# Side-chain swaps in a nanobody against a DUF1844 protein

The target is a DUF1844 domain-containing protein from Micrococcaceae.

Target sequence: MTDERQAQDVTRMDAPAEIRDIHEVPAVEVITTTAVHVMTAAAVKCGLADSPDARELMDLDEARKLITALAGLVTAAAPEIGSQHAGPLRDGLRSLQLAFREASPFPDAPGKGPGEKFTGPVN

Starting nanobody, numbered sequentially along the chain: DVQLVESGGGLVQPGGSLRLSCAASESLSSFFFMAWYRQGPGEQRELVAVIMLGGTAIYADSVKGRFTISRDNAKNMVYLLMSNLRPEDTAVYYCNRPNREPWGQGTQVTVSS

Co-folded model of the target and the binder:
């Protein structure tokens, strides 16, 4: 299990906090944190936060970019970060690829969806 | 094969509260996204809330401020705390990973006076 502490909103400027310098952060943590950020953005762009009003936030062109980048990152990182970190990331990526397909009015051919050049066909 | 069993539904008056539970047959820490969906009579299943492995949650506008999704990875449980319930919240509620098959039987929530 990745032990990620709850980060404070970094846009707050009203109080000092203990912030680690990037040189102190292990590569596994940098990689997994980056992947989670991309995962979160892609979830929004695919409509996982969807309601009738939330369609303003859905953007499949943007989702395709994020899912493609995520697939590349996770594929390259998996041997470096180990299965306990890579497993949940692969699971999330698969969910995003499936959500993208469900949201698409003209689904990609098998093997042609976002990130599938790295993961192979989804489902 | 992951089994997800929903429970905690029932009949409640408008303004009331319920907590739904979802028990997973496998380690929940392996699942990045967990979600609650609902399906009202004659309607398509719709997303209610999503929670990520780290606890960040996203809600449908219709339930924001009234419902809270949470997960307890140590107990392999996902929860939906529903407050200030309205008749339009009446539905069968389902727990799953987004866009995955199969769906469980769900748990019925009925809000009526």
């Amino acid at each position: 299990m990745t032990d990620e502490r709850q980060a404070q909103d970094v846009t707050r400027m009203d109080a000092p906090a203990e912030i680690r310098d990037i040189h102190e952060v292990p590569a596994v943590e940098v990689i997994t944190t980056t992947a989670v950020h991309v995962m979160t953005a892609a979830a929004v762009k695919c409509g996982l936060a969807d309601s009738p009003d939330a369609r303003e936030l859905m953007d499949l062109d943007e989702a395709r970019k994020l899912i493609t980048a995520l697939a590349g990152l996770v594929t390259a990182a998996a041997p470096e970060i180990g299965s306990q970190h890579a497993g949940p990331l692969r699971d999330g990526l698969r969910s995003l690829q499936l959500a993208f397909r469900e949201a698409s009015p003209f689904p990609d051919a098998p093997g042609k969806g976002p990130g599938e050049k790295f993961t192979g066909p989804v489902n | 094969d992951v089994q997800l069993v929903e429970s905690g539904g029932g009949l409640v008056q408008p303004g009331g509260s319920l907590r739904l539970s979802c028990a997973a047959s496998e380690s929940l820490s392996s699942f990045f996204f967990m979600a609650w969906y609902r399906q009202g009579p004659g309607e398509q299943r719709e997303l209610v809330a999503v929670i990520m492995l780290g606890g960040t949650a996203i809600y449908a506008d219709s339930v924001k401020g009234r419902f809270t999704i949470s997960r307890d990875n140590a107990k392999n449980m996902v929860y939906l705390l529903m407050s200030n319930l309205r008749p339009e919240d009446t539905a069968v509620y389902y727990c799953n990973r987004p866009n995955r098959e199969p769906w469980g039987q769900g748990t019925q929530v009925t809000v009526s006076s």

Every structure described here, and every gain, loss or lack of change, is a computational estimate rather than a measurement.

## Mutant 1: positions 30 and 97

The swaps were S to Q at position 30 and R to D at position 97, and predicted affinity fell sharply. The mutant had no reliable placement on the target. In the starting nanobody, S30 in CDR1 only grazed target G87, P88 and D91, whereas R97 in CDR3 formed a salt bridge with D91. Aspartate would turn that attraction into repulsion, making it the likelier culprit, although neither swap was tested alone.

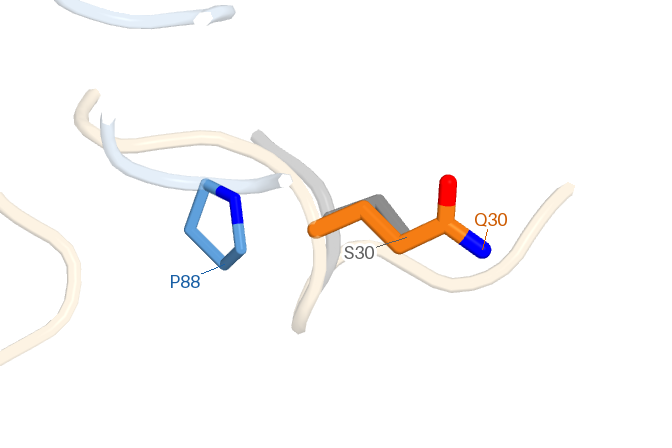
S to Q at position 30 near target P88, overlaid on the earlier pose, with the old side chain gray, the new one orange and target residues blue. Dashes in these pictures mark polar contacts in a single prediction; only those that persist from model to model count as bonds in the text.

## Mutant 2: positions 30 and 32

With S to N at position 30 and F to N at position 32, the design ranked far lower. Again, no dependable complex emerged. Unlike the peripheral S30, binder F32 had rested against target V36, M39, P88 and G92, with a backbone hydrogen bond to D91. A small, polar asparagine would probably cover this largely nonpolar patch poorly.

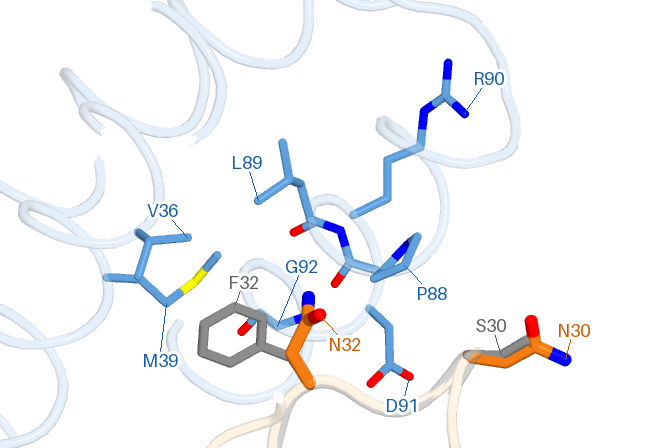
F to N at position 32 and S to N at position 30, overlaid on the earlier pose beside target V36, M39 and P88 through G92.

## Mutant 3: positions 32 and 59

F to I at position 32 came with Y to F at position 59, and the modelled interface deteriorated severely. The nanobody's position became uncertain. Since binder Y59 in CDR2 had made no consistent contact, suspicion fell on position 32. Isoleucine is hydrophobic, but its branched shape may be a poor substitute for a flat ring against target V36, M39 and P88.

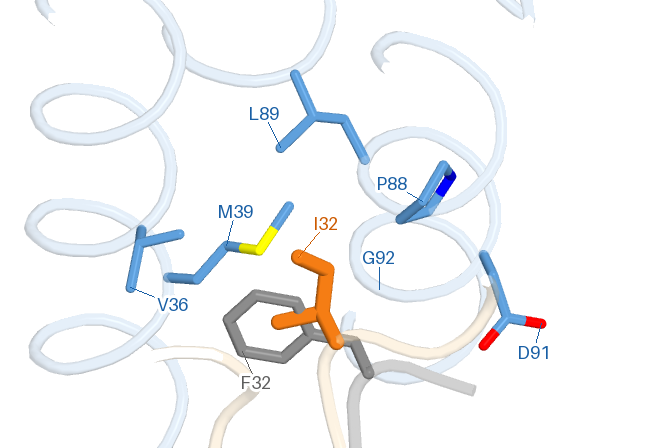
F to I at position 32, with target V36, M39, P88, L89, D91 and G92.

## Mutant 4: positions 58 and 98

Predicted affinity rose with I to F at position 58 and P to M at position 98. In CDR2, I58 had leaned on target A49, and the larger phenylalanine reached V44 instead. In CDR3, P98 had only brushed target L48 and S95, while methionine settled against both and against L96. Binder R97 also gained a backbone hydrogen bond to S95.

Fuller hydrophobic packing plausibly helped, though the credit could not be divided between the swaps. This mutant became the parent sequence.

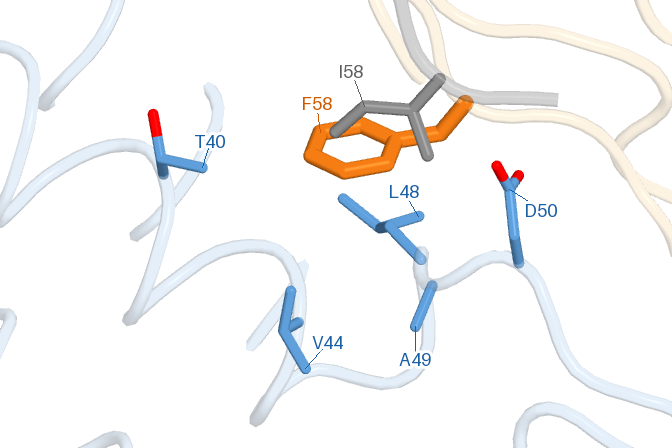
I to F at position 58, with target T40, V44, L48, A49 and D50.

## Mutant 5: positions 32 and 57

The mutant carrying F to K at position 32 and A to G at position 57 ranked far below the parent sequence. It found no credible binding orientation. Lysine would bring a charge to the nonpolar patch around target M39 and P88. Binder A57 had only skimmed target D50, but glycine could also have loosened CDR2.

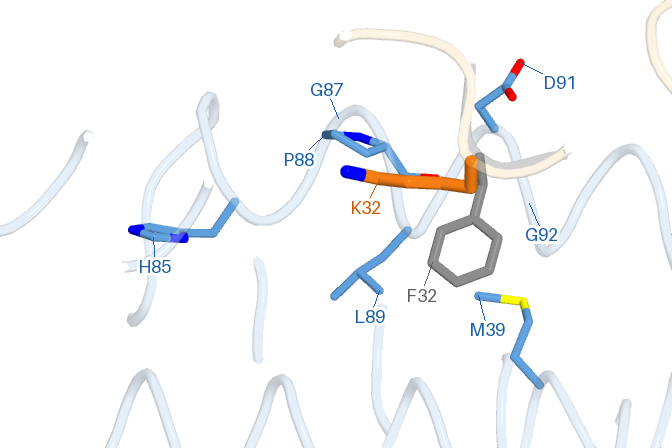
F to K at position 32, overlaid on the earlier pose near target M39, H85, P88, D91 and G92.

## Mutant 6: positions 58 and 100

After F to Q at position 58 and R to Y at position 100, predicted affinity dropped steeply. The nanobody shifted on the target, and Q58 lay against L48 where F58 had met V44.

Binder R100 in CDR3 had formed a salt bridge with target D91 and hydrogen bonds to S95 and the D91 backbone. Tyrosine still hydrogen-bonded to D91 and packed against R94, S95 and L98, but lost the salt bridge and the bond to S95. Removing a positive charge from beside target R94 evidently did not offset the combined losses.

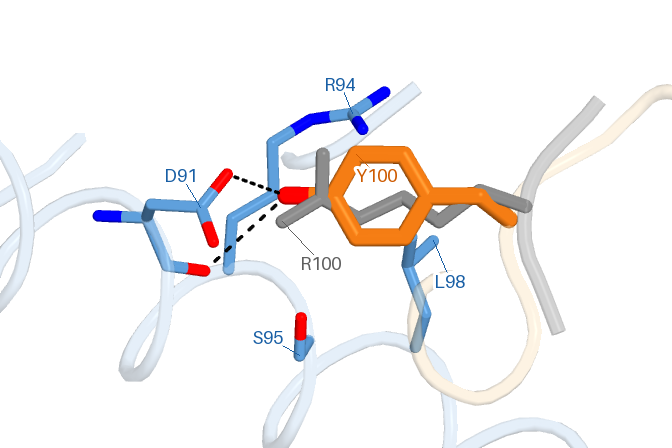
R to Y at position 100, with target D91, R94, S95 and L98.

## Mutant 7: position 54

A single swap, G to D at position 54, improved the modelled interface. Glycine at this CDR2 position had no regular partner, and aspartate made only glancing contact with target V36. The gain belonged to this swap, but so faint a contact did not explain it. D54 joined the parent sequence.

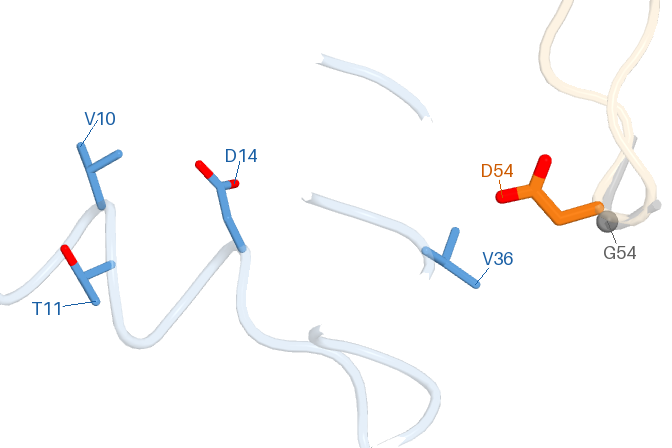
G to D at position 54, with target V10, T11, D14 and V36.

## Mutant 8: positions 59 and 99

Y to K at position 59, together with N to E at position 99, produced a design that ranked higher. Y59 had grazed target A49, and lysine lightly touched D50 as well, placing a positive charge near an acidic loop. Neighboring binder F58 added packing against L48, A49 and D50.

In CDR3, N99 had by now only a slight contact with target E102. Glutamate lay against target L98, A99 and E102, despite sharing a negative charge with the last. The extra packing at both sites may have outweighed that repulsion. Both swaps were carried into the parent sequence.

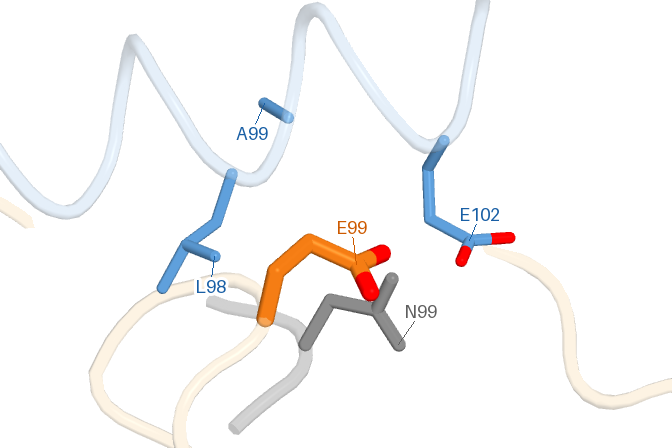
N to E at position 99, with target L98, A99 and E102.

## Mutant 9: positions 31 and 32

The next swaps were F to Y at position 31 and F to W at position 32, and predicted affinity fell a long way. Y31 pressed against target D91, which F31 had scarcely reached. W32 kept the phenylalanine's contacts and added target L89, while binder M98 lost L96. The bulkier CDR1 may have disturbed the fit elsewhere, so added contacts were no guarantee of improvement.

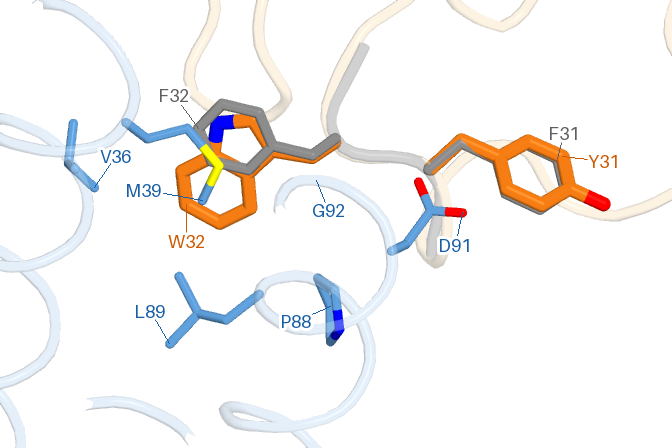
F to W at position 32 and F to Y at position 31, with target V36, M39, P88, L89, D91 and G92.

## Mutant 10: positions 98 and 100

The modelled interface deteriorated with M to F at position 98 and R to N at position 100. F98 kept target L48 but traded S95 and L96 for A99. N100 made only a hydrogen bond to target R94, giving up the arginine's links to D91 and S95.

Binder R97 lost its bond to S95 and came close to the like-charged R94, and binder F58 lost A49 and D50. A new contact between binder D61 and target S51 was apparently little compensation.

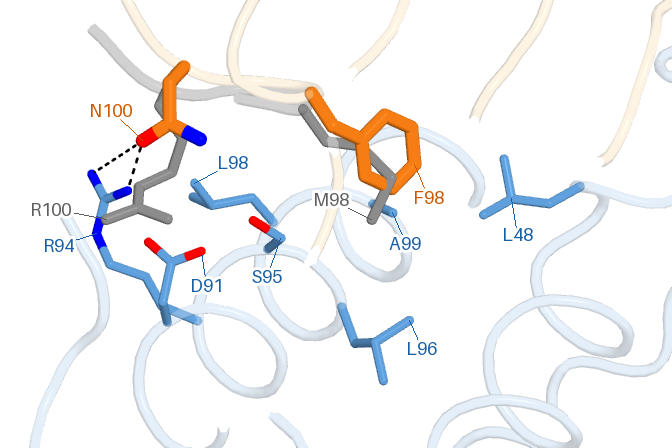
M to F at position 98 and R to N at position 100, with target L48, D91, R94, S95, L96, L98 and A99.

## Mutant 11: positions 32 and 54

Pairing F to M at position 32 with D to A at position 54 lowered predicted affinity. Methionine preserved most of the ring's contacts, but neither it nor A54 kept in touch with target V36. Binder F33 lost target A43, and binder F58 gained T40 while losing L48 and D50. Either swap could have contributed, especially as the second removed an aspartate that had helped on its own.

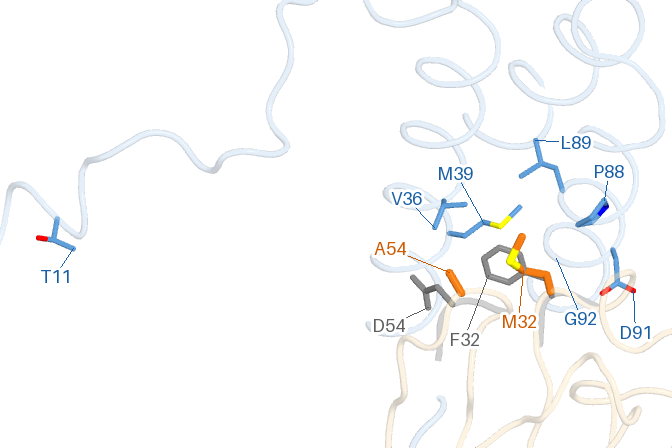
F to M at position 32 and D to A at position 54, with target T11, V36, M39, P88, D91 and G92.

## Mutant 12: position 57

A to S at position 57 left predicted affinity essentially unchanged. Alanine's faint contact with target D50 disappeared, and serine found no steady partner, suggesting that the contact mattered little. The parent sequence kept A57.

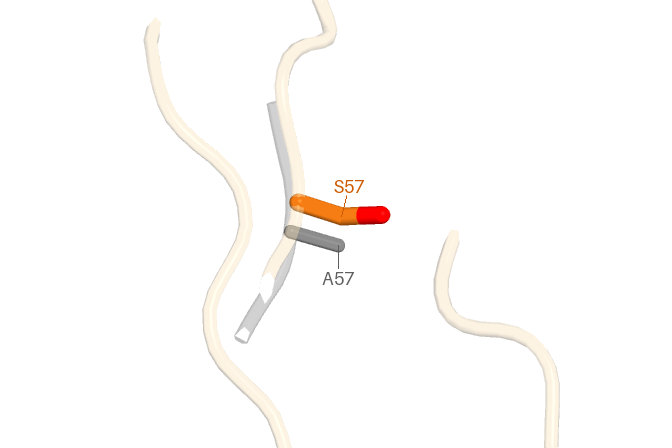
A to S at position 57, with no target residue close enough to be drawn.

## Mutant 13: positions 54 and 57

This mutant combined D to T at position 54 with A to D at position 57, and it ranked lower. Threonine sat more closely against target V36 than aspartate had, but D57 placed a negative charge near target D50. That repulsion, the loss of binder D54, or both could account for the decline.

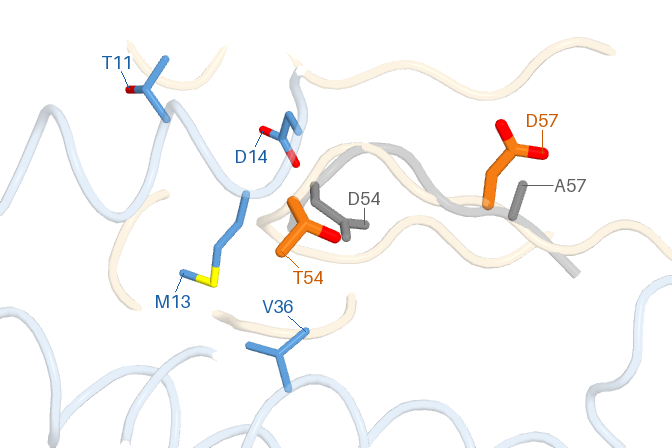
D to T at position 54 and A to D at position 57, with target T11, M13, D14 and V36.

## Mutant 14: positions 32 and 59

With F to L at position 32 and K to V at position 59, the modelled interface deteriorated drastically. No trustworthy arrangement of the two proteins remained. Leucine, like isoleucine before it, may have failed to fill the ring's place against target V36, M39 and P88. Valine also removed the positive charge that binder K59 had held near target D50.

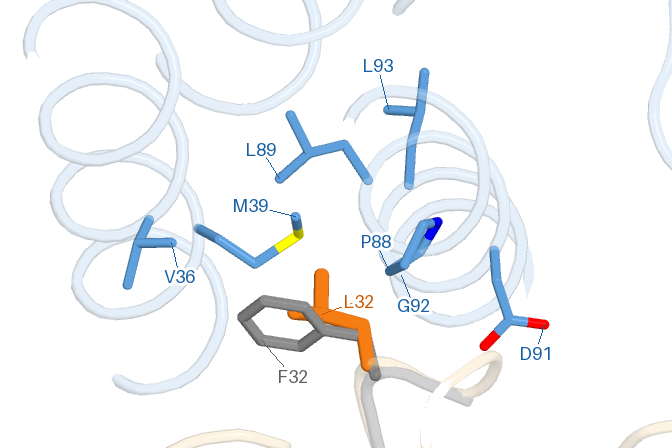
F to L at position 32, overlaid on the earlier pose near target V36, M39, P88, D91 and G92.

## Mutant 15: positions 57 and 97

Predicted affinity plunged after A to G at position 57 and R to E at position 97. The mutant could not be placed with confidence. Binder R97 had supplied a salt bridge to target D91 and a backbone hydrogen bond to S95. As in mutant 1, an acid facing D91 offered a plausible explanation, though G57 may have shared the blame.

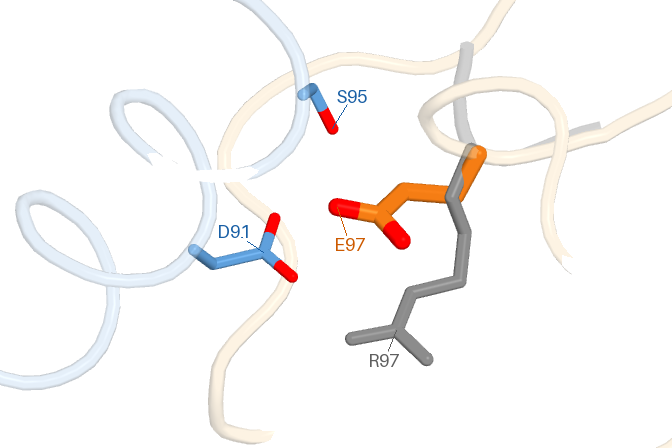
R to E at position 97, overlaid on the earlier pose beside target D91 and S95.

## Mutant 16: positions 31 and 32

F to L at position 31 and F to W at position 32 gave a mutant that ranked below the parent sequence. L31 only brushed target D91, as F31 had. W32 again added target L89, while framework residue L47 of the binder lost target L48. The setback was smaller than in mutant 9, which differed only at position 31, suggesting that leucine was better tolerated than tyrosine beside W32.

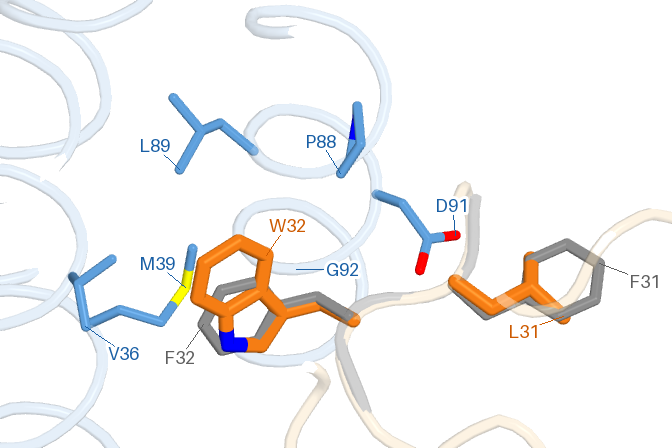
F to W at position 32 and F to L at position 31, with target V36, M39, P88, L89, D91 and G92.

## Mutant 17: positions 54 and 57

The swaps D to E at position 54 and A to G at position 57 sent predicted affinity sharply down. The new residues made the same faint contacts as the old ones, with target V36 and D50 respectively, so the contacts did not explain the fall. Every mutant containing G57 had fared very poorly, perhaps through a more flexible CDR2, but each carried a second swap.

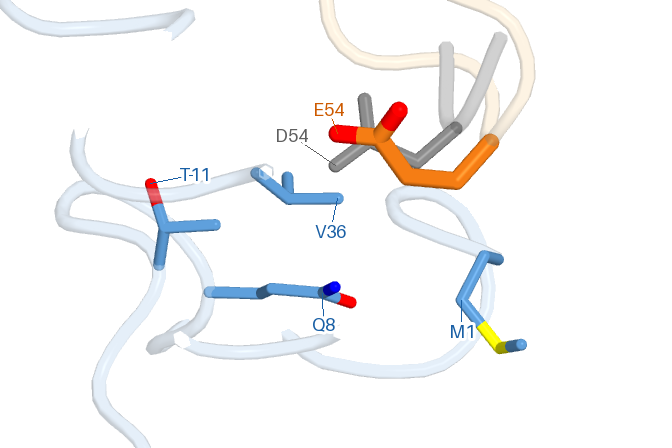
D to E at position 54, with target M1, Q8, T11 and V36.

## Mutant 18: positions 31 and 32

When F to L at position 31 was paired with F to Y at position 32, the design ranked lower. L31 again just reached target D91. Y32 retained M39, P88, G92 and the backbone hydrogen bond to D91, but lost V36. Its hydroxyl may have suited that nonpolar spot poorly, although L31 could also have carried a cost.

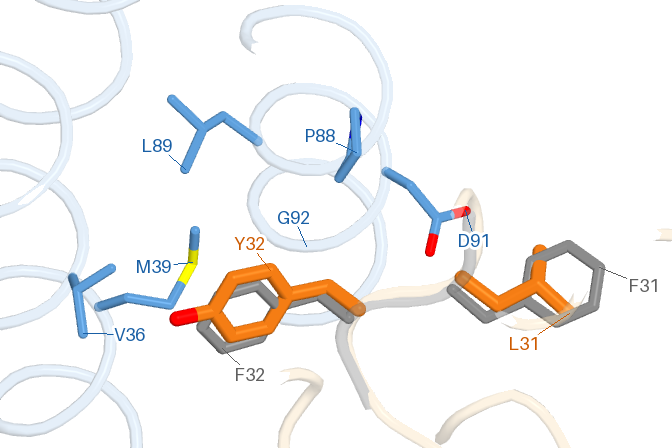
F to Y at position 32 and F to L at position 31, with target V36, M39, P88, L89, D91 and G92.

## The final design and what this target favors

Mutant 8 was the best design overall, ranking far above the starting nanobody with a confidently predicted interface. It carried G to D at position 54, I to F at position 58, Y to K at position 59, P to M at position 98 and N to E at position 99.

Final sequence: DVQLVESGGGLVQPGGSLRLSCAASESLSSFFFMAWYRQGPGEQRELVAVIMLDGTAFKADSVKGRFTISRDNAKNMVYLLMSNLRPEDTAVYYCNRMEREPWGQGTQVTVSS

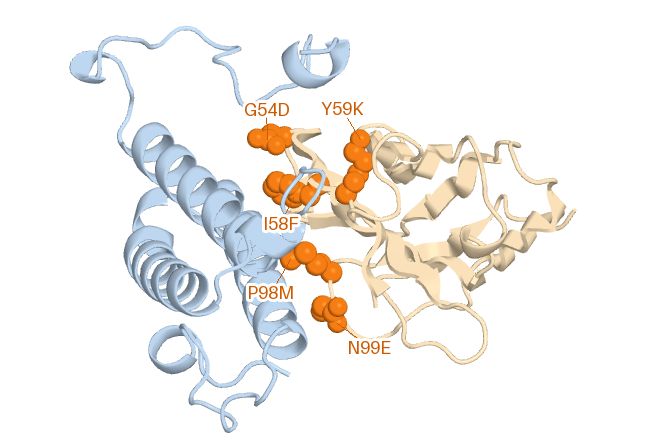
The whole final complex, with the target pale blue, the binder pale orange and side chains that differ from the start as orange spheres.

The predictions favored hydrophobic side chains over the target's helices and the adjoining loop. Binder F32 covered V36, M39, P88 and G92, and every mutant that replaced it ranked lower, though always with a second swap. F58 spanned target V44 and L48 through D50, while the flexible M98 fitted against L48, S95 and L96. Binder F33, L47, M52, L53 and D61 added packing but were never varied.

Around target D91, the predictions favored arginines at binder positions 97 and 100, both forming salt bridges and hydrogen-bonding to S95. At the margins they favored D54, the only gain traced to a single swap, along with the pair K59 and E99. Alanine and serine served about equally at position 57.

On the evidence of paired swaps, the predictions argued against acids at position 97, giving up R100, placing glycine or aspartate at position 57, and exchanging F32 for anything smaller, larger or more polar.